# Redesigning an antibody interface on prolyl 3-hydroxylase 1

The surface that this antibody Fv covers on chicken prolyl 3-hydroxylase 1 (P3H1) is built from loops and short stretches of strand. It includes a loop with two consecutive prolines and a tyrosine, a partly hydrophobic strand, and a polar region carrying both acidic and basic side chains.

Target sequence: SHLVCRTAIDEKQEGRSDNSHEVHVDNCILNAEALVCVKEPPAYTFRDYSAILYLNGDFEGGAFYFTELDAKTQTAEVQPQCGRAVGFSSGSENPHGVKAVTKGQRCAIALWFTL

Starting design: VH: QVQLQQSGPRLVRPSQTLSLTCAISGDSVSSNSAAWSWIRQSPSRGLEWLGRTYYRSKWYNDYAVSVKSRITVNPDTSRNQFTLQLNSVTPEDTALYYCARDYPEYWAFDIWGQGTLVTVSS VL: QSALTQPASVSGSPGQSITISCTGTSSDVGGYHYVSWYQQHPDKAPKVLLYEVTNRPSGVSSRFSGSKSGNTASLTISGLQAEDQADYHCSSYTSSKTYVFGGGTKLTVL

Structure prediction before any mutation:
């Protein structure tokens, strides 16, 4: 498991749109220009399933979202909520990222499973 | 806390082999979450990644094209360290050599050794 | 010659914001979100400031931020302070399973 917290930057930078986590895939190396995800070491190829557990919901922004392999075309978004979990297969079918946290602090636990 | 401690000779004659060692404390050279890199720095070329070793069910290496005919990076699990060997050195290989932890979750070098200045001259 | 292009030098006054660019190709900066930035003070090893374009490791000031557009990544330092005077290097993962670095940028705080 892995605890991840992202805080909005100070008031001079409030409203920034830079993602809290850029779009990636958990078990392969994503090249969004070439539309491929190469499953080979040193990437963590042994990850089969992933999950995110939100620890709080008292922040703005920070939504978890899925994309196509282009890392741009959003296919789904999960609204943050304390105690909400998002589970998904770790492979190239689920590129994902986390949008900017614009106020407050987002904390979540990331989990990975090997079958 | 993870620390990397470098050792090795600072003067090497042309045509010989440059050998450096990086000892790891606070982590394992065989960690399935890390990779172990050598990077050098010179005024003319700046920072230059040379190669890495890492364990994922077996040992792997990746090397920069510019040196891959001359470089070997080897783990030593019994001493928890990894080494750089660069064969057939020339004065162009004079540089400050660093070892670093290559952490693929981040695809970046989060822990660096102290650096070893190696001079190649007669 | 470095694989990634950075300006050789940049300067600013205390309190200002400055931006350092890092331009590569579709085979590195353009194709991957695996761009990192390092600060290096004289006689010291580099220290990671940002990874994955925008992420700050624990202990790195929120004054450091990053972005990417096309083949160019940028490091922005807001509220410039004297201790920010250092060399700054960018790095990217490549399609050849290697890393490349920029040539480095010397930041002077006036």
């Amino acid at each position: 498991s892995h605890l991840v917290c992202r805080t909005a930057i100070d008031e001079k930078q409030e409203g920034r749109s830079d993602n809290s986590h850029e779009v990636h895939v958990d078990n392969c190396i994503l090249n969004a220009e070439a539309l491929v995800c190469v499953k080979e070491p040193p990437a963590y190829t042994f990850r089969d399933y992933s999950a995110i557990l939100y620890l709080n919901g008292d922040f703005e922004g920070g939504a978890f979202y899925f994309t196509e392999l282009d890392a741009k075309t959003q296919t789904a978004e999960v609204q943050p909520q304390c105690g909400r979990a998002v589970g998904f297969s770790s492979g190239s079918e689920n590129p994902h990222g986390v949008k900017a946290v614009t106020k407050g602090q987002r904390c979540a636990i990331a989990l990975w499973f090997t079958l | 806390q993870v620390q990397l401690q470098q050792s090795g000779p600072r003067l090497v004659r042309p045509s010989q082999t440059l050998s450096l060692t990086c000892a790891i404390s606070g982590d394992s050279v065989s960690s399935n979450s890390a990779a172990w890199s050598w990077i050098r720095q010179s005024p003319s070329r700046g920072l230059e990644w040379l190669g890495r070793t890492y364990y994922r069910s077996k040992w792997y290496n990746d090397y920069a094209v510019s040196v891959k005919s001359r470089i070997t990076v080897n783990p030593d699990t019994s001493r928890n360290q990894f080494t750089l060997q660069l064969n057939s050195v020339t004065p162009e290989d004079t540089a400050l050599y660093y070892c670093a932890r290559d952490y693929p979750e981040y695809w970046a070098f989060d822990i660096w050794g102290q650096g070893t200045l190696v001079t190649v001259s007669s | 010659q470095s694989a990634l292009t950075q300006p050789a030098s940049v300067s600013g006054s205390p309190g200002q914001s400055i931006t350092i660019s890092c331009t590569g190709t579709s085979s590195d900066v353009g194709g991957y979100h695996y761009v990192s930035w390092y600060q290096q003070h004289p006689d010291k090893a580099p220290k990671v400031l940002l990874y994955e374009v925008t992420n700050r490791p624990s202990g790195v000031s929120s004054r450091f931020s990053g972005s990417k557009s096309g083949n160019t990544a940028s490091l922005t330092i807001s509220g410039l302070q004297a201790e920010d005077q250092a060399d700054y290097h960018c790095s990217s993962y490549t399609s050849s399973k290697t890393y490349v670095f920029g040539g480095g940028t010397k930041l002077t705080v006036l």

All structures and binding effects described here are computed rather than measured, and they may be mistaken. Residues are numbered sequentially along each chain, not by an antibody scheme. Binder residues carry the prefix VH or VL, and those without a prefix belong to the target. Each variant is made from, and compared with, the working design, meaning the best design so far.

## The polar loop and the proline pair

The first variant, VH D62->Y + VL H33->N + VL T54->S, ranks lower than the start. VL N33 keeps the packing on E22 and adds a hydrogen bond to the V23 backbone, while VL S54 bonds to E22 and the N19 backbone. However, VL E52 loses its hydrogen bond to H21, and the framework residue VH 62 loses a marginal contact with P42. No single change can be blamed.

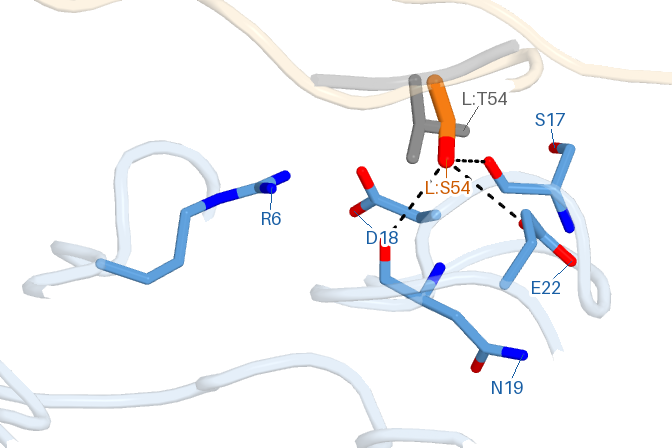
VL T54->S near target D18, N19 and E22, with the old side chain gray, the new one orange and target residues blue. Dashes in these pictures mark polar contacts in a single prediction; the discussion ignores those that don't recur across predictions.

VH P104->W + VL G31->S is predicted to be severely damaging. In the working design, VH P104 rests against P42 and Y44, and VL G31 makes a backbone-to-backbone hydrogen bond with A32. The variant cannot be placed reliably on the target. Tryptophan may be too bulky for the proline's site, or serine may disturb a conformation that needs glycine.

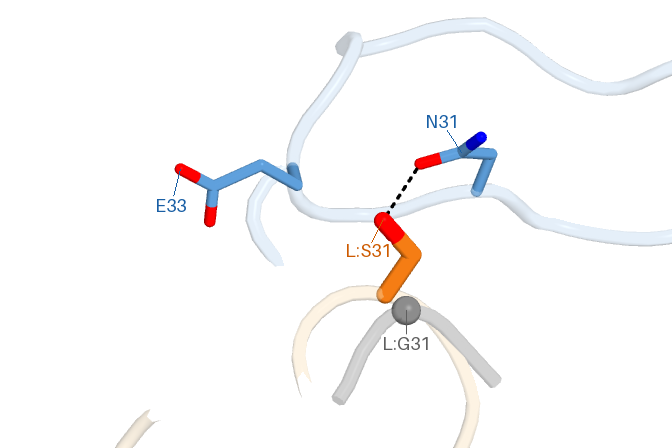
VL G31->S beside target N31 and E33.

VH Y106->F + VL H33->N is predicted to be neutral and is not kept. VL N33 again reaches the V23 backbone, and the bond from VL E52 to H21 again disappears, so gains and losses may cancel. VH F106 only grazes R6, where the tyrosine has no steady contact.

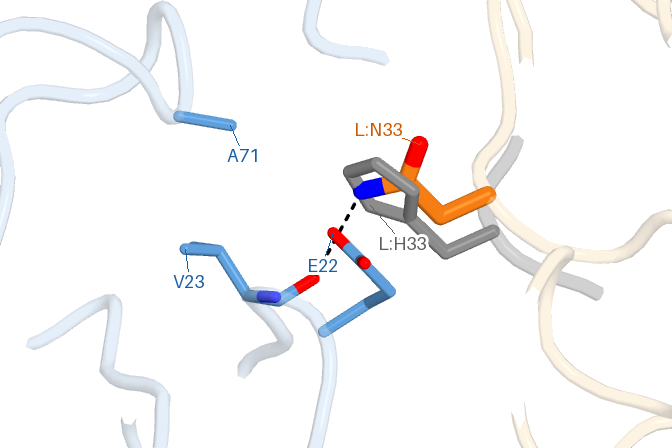
VL H33->N with target E22 and V23.

VH Y60->Q + VL T54->E is a much poorer predicted binder. VL E54 bonds to S17 but brings its negative charge close to E22. VH Q60 still touches P41, although VH Y54 and VH R56 no longer do. Charge repulsion and a looser enclosure of the proline are both plausible causes.

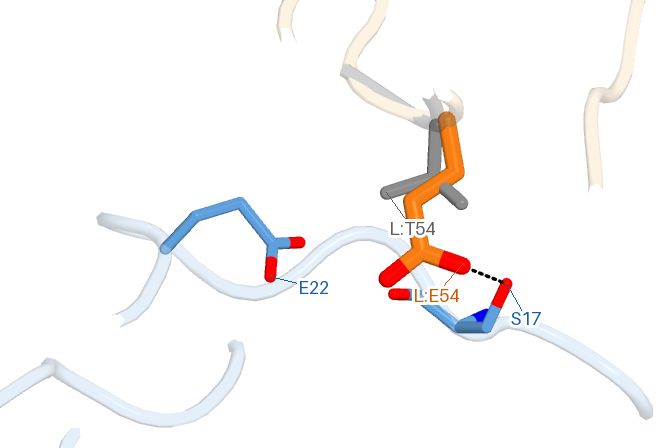
VL T54->E near target S17 and E22, with the old binder superimposed on the new pose.

## The hydrophobic strand

VL H33->N + VL T54->S + VL Y93->W ranks higher and becomes the working design. VL N33 and VL S54 bond to the backbones of V23 and N19, respectively. Whereas VL Y93 lies against I29 alone, the larger tryptophan ring spans I29 and P42, and VH R52 gives up its contact with that proline. The two polar changes also occur in the first variant, so the difference presumably comes from adding the tryptophan, retaining VH D62, or both.

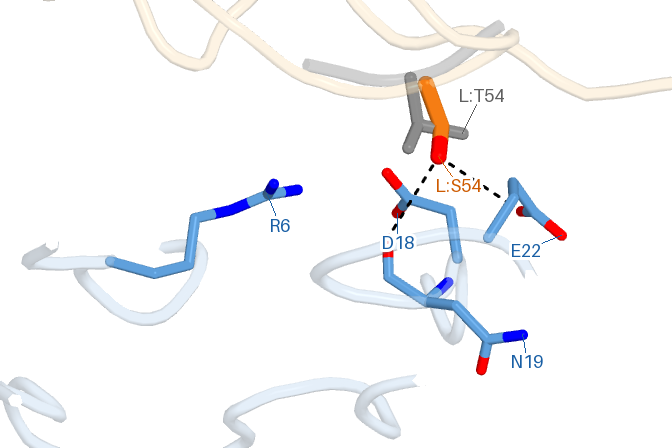
VL T54->S among target R6, D18, N19 and E22.

On its own, VL Y32->S is predicted to weaken binding greatly. The tyrosine lies across I29, L30 and N31, but serine scarcely reaches L30. Its neighbours suffer too: VL G31 loses its bond to A32, and VL N33 loses both E22 and V23. The ring therefore appears to cover the strand and also hold CDR-L1 in position.

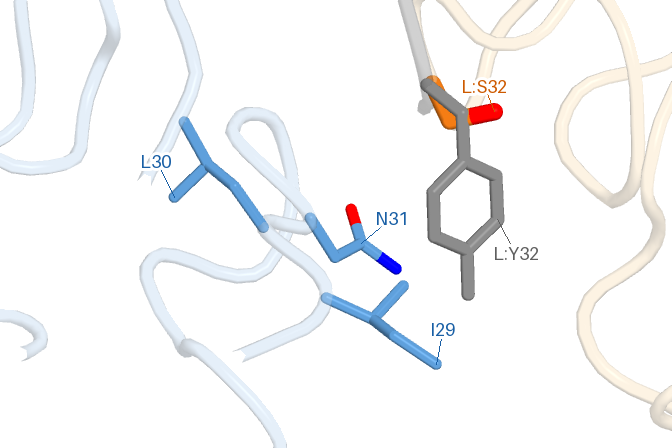
VL Y32->S against target I29, L30 and N31.

## The aromatic patch and the basic edge

The single change VH Y103->W is predicted to be tolerated, without benefit, and is set aside. Either ring only brushes Y44, which suggests that extra aromatic surface has little to cover here.

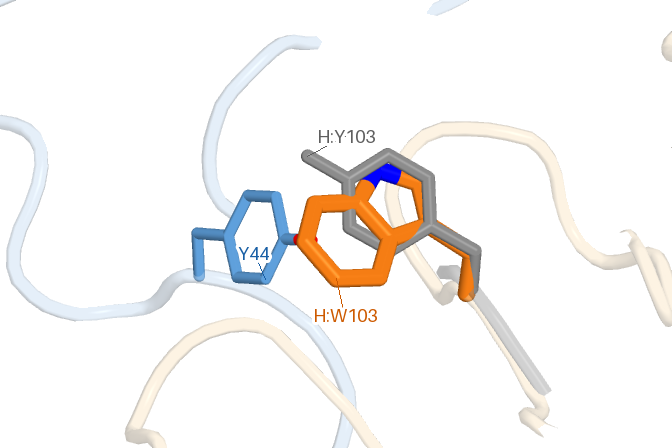
VH Y103->W next to target Y44.

VL N55->Y + VL R56->E + VL W93->Y ranks level with the working design, which stays unchanged. VL Y55 exchanges a hydrogen bond to H21 for packing on V4 and H21. At VL 56, an arginine close to the like charges of R6 and R16 gives way to a glutamate that forms salt bridges with both. VL Y93, however, no longer reaches P42, and this loss may offset the gains.

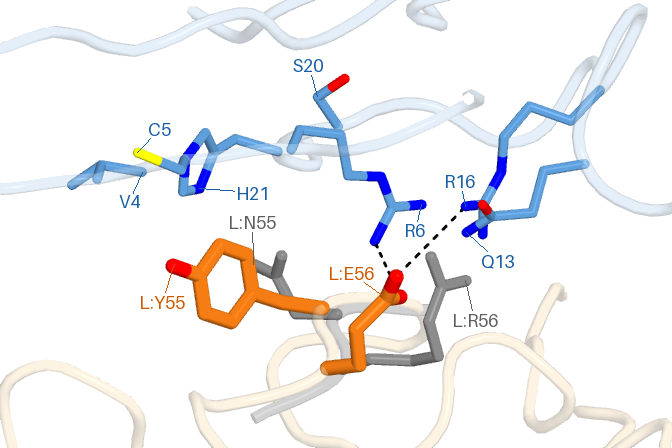
VL N55->Y + VL R56->E with target V4, R6, R16 and H21.

VH S33->Y + VL R56->E is predicted to be slightly beneficial, and both changes are carried forward. VH Y33 preserves the serine's backbone hydrogen bond and packing with Y44 while extending to F46. VL E56 replaces a like-charge approach with a salt bridge to R16. Each suits the local chemistry, but their contributions cannot be separated.

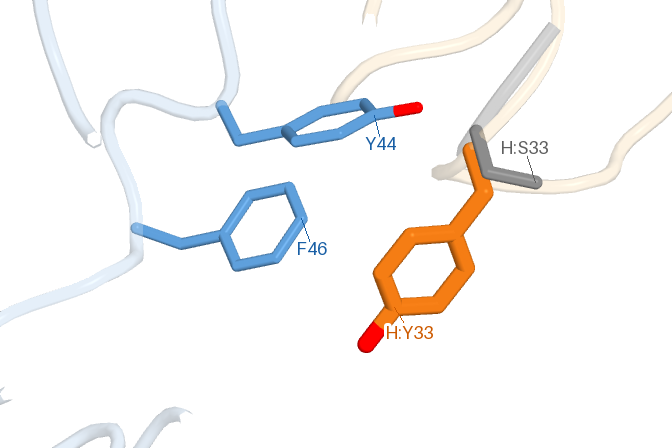
VH S33->Y beside target Y44 and F46.

With VH D102->E + VH Y103->W + VL N55->Y, the variant ranks slightly higher and becomes the working design. VL Y55 gives up the hydrogen bond to H21 but covers V4 as well as H21. Neither acid at VH 102 contacts the target steadily, and VH W103 remains at the fringe of Y44. The contacts point toward the VL tyrosine, although indirect effects of the VH changes are possible, since nearby VH Y106 gains a hydrogen bond to target H2.

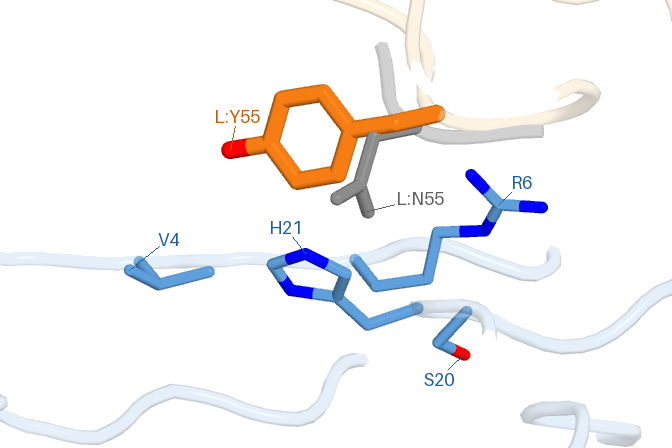
VL N55->Y with target V4, R6, S20 and H21.

## Around the proline loop

VH Y33->F + VH Y60->S is predicted to be deleterious. VH F33 retains the tyrosine's contacts with Y44 and F46, whereas the short VH S60 loses P41. Aromatic rings pack well against proline, so removing that ring is the likelier cause.

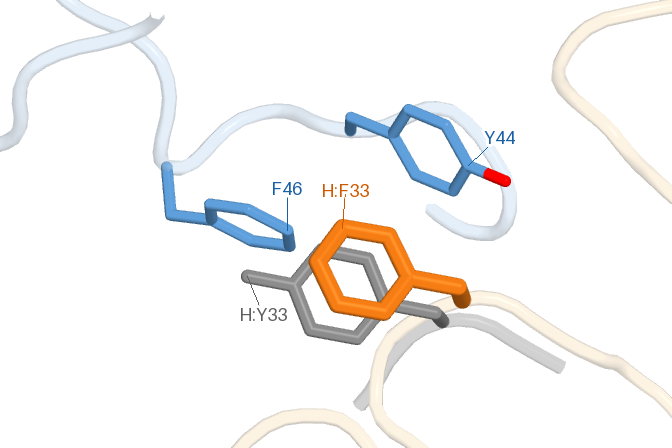
VH Y33->F beside target Y44 and F46.

VH W103->V + VL K97->N gives a poorer predicted binder. VL N97 keeps a hydrogen bond to the P41 backbone but loses the lysine's packing and salt bridge with E40. Because VH 103 is peripheral with either side chain, the missing charge pair is the simpler explanation, though VH Y60 also slips off P41.

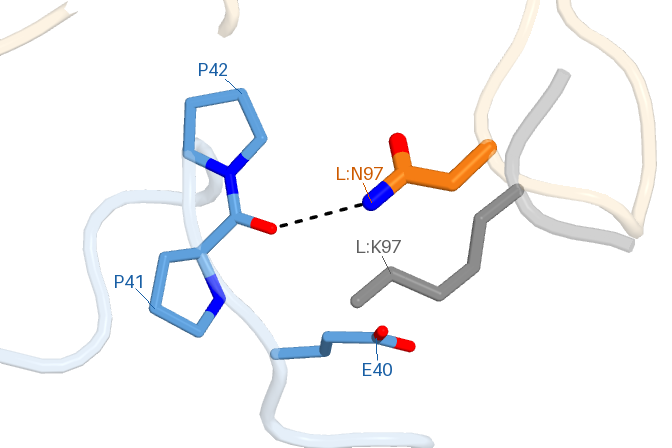
VL K97->N near target E40, P41 and P42.

VH Y33->W + VL W93->Y ranks lower. VH W33 finds no partners beyond Y44 and F46, and VL Y93 loses P42. Elsewhere, VH E105 approaches the like charge of D26, and VL Y32 loses a hydrogen bond to N31. The contacts do not settle which change is responsible.

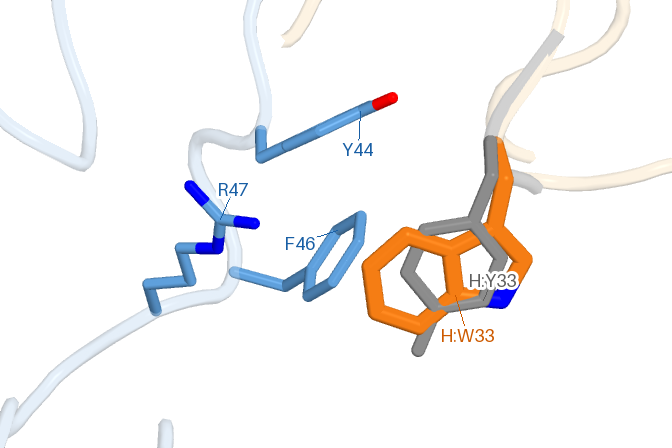
VH Y33->W with target Y44, F46 and R47.

The pair VH A34->Y + VL W93->Y is predicted to be neutral and is not adopted. VH 34 has no steady target contact before or after. VL Y93 again loses P42, but VH R52 and VH R56 now pack against it. Any advantage of tryptophan at VL 93 thus seems modest or dependent on its surroundings.

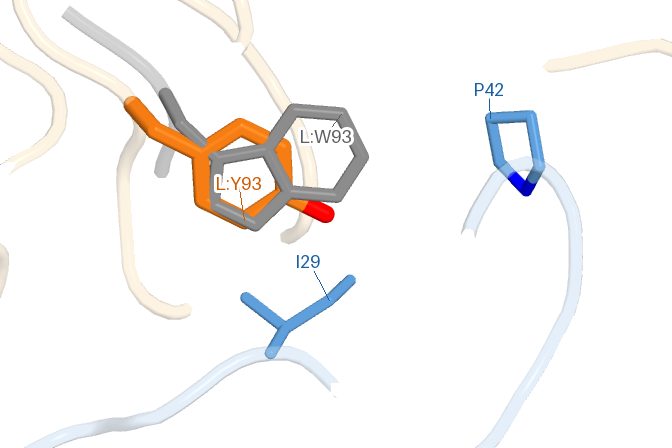
VL W93->Y against target I29 and P42.

VH Y33->R + VL E52->Y + VL W93->Y is predicted to weaken binding sharply. The antibody adopts a different pose, with VH R33 away from Y44 and F46. VL Y52 lies on target A34 and V36 instead of bonding to H21, and VL Y93 trades its packing for a bond to the P41 backbone. These new contacts probably reflect the displacement, which cannot be traced to one change.

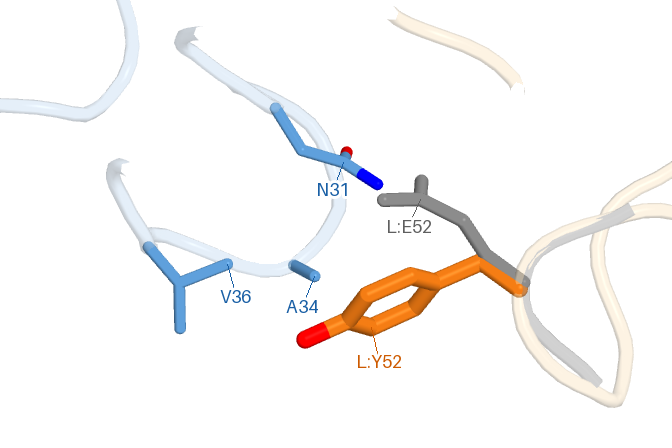
VL E52->Y near target N31, A34 and V36, with the old binder superimposed on the new pose.

## The whole interface

The best design carries VH S33->Y + VH D102->E + VH Y103->W + VL H33->N + VL T54->S + VL N55->Y + VL R56->E + VL Y93->W. It ranks far higher than the start, and its interface is predicted with confidence.

Final design: VH: QVQLQQSGPRLVRPSQTLSLTCAISGDSVSSNYAAWSWIRQSPSRGLEWLGRTYYRSKWYNDYAVSVKSRITVNPDTSRNQFTLQLNSVTPEDTALYYCAREWPEYWAFDIWGQGTLVTVSS VL: QSALTQPASVSGSPGQSITISCTGTSSDVGGYNYVSWYQQHPDKAPKVLLYEVSYEPSGVSSRFSGSKSGNTASLTISGLQAEDQADYHCSSWTSSKTYVFGGGTKLTVL

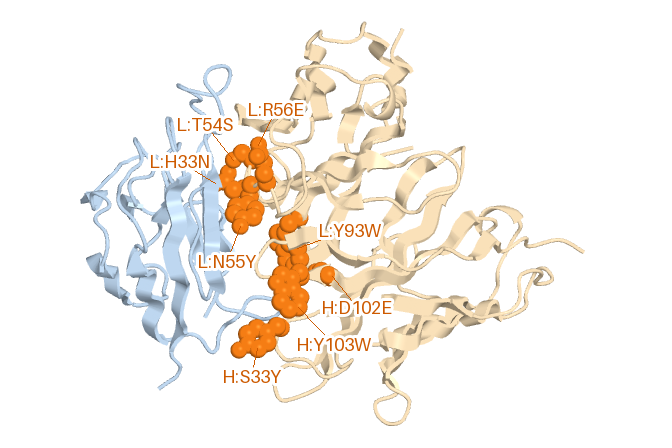
The final complex, with the target pale blue, the binder pale orange and side chains that differ from the start shown as orange spheres.

The predictions favor aromatic cover for the hydrophobic strand and the proline loop. The clearest case is VL Y32 across I29, L30 and N31, whose importance is shown by a single change. VH Y54 and VH Y60 enclose P41, VH W107 and VL W93 bridge I29 and P42, and VH Y33 spans Y44 and F46. VH P104 also fits against this loop, while VL G31 pairs with the target backbone at A32.

Around this core, the predictions favor complementary charges: VL K97 opposite E40, VH E105 opposite R47, and VL E56 opposite R16. Small neutral polar residues at VL 33 and VL 54 reach the backbone of the polar loop, and a tyrosine at VL 55 covers V4 and H21. Most of these preferences are inferred from combined changes or from contacts alone.

By the same evidence, a design should avoid replacing the rings at VL 32 and VH 60 with smaller polar side chains, placing an acid at VL 54 beside E22, or removing the positive charge facing E40. The predictions also disfavor enlarging VH P104 and VL G31 together, and combining arginine at VH 33 with tyrosines at VL 52 and VL 93.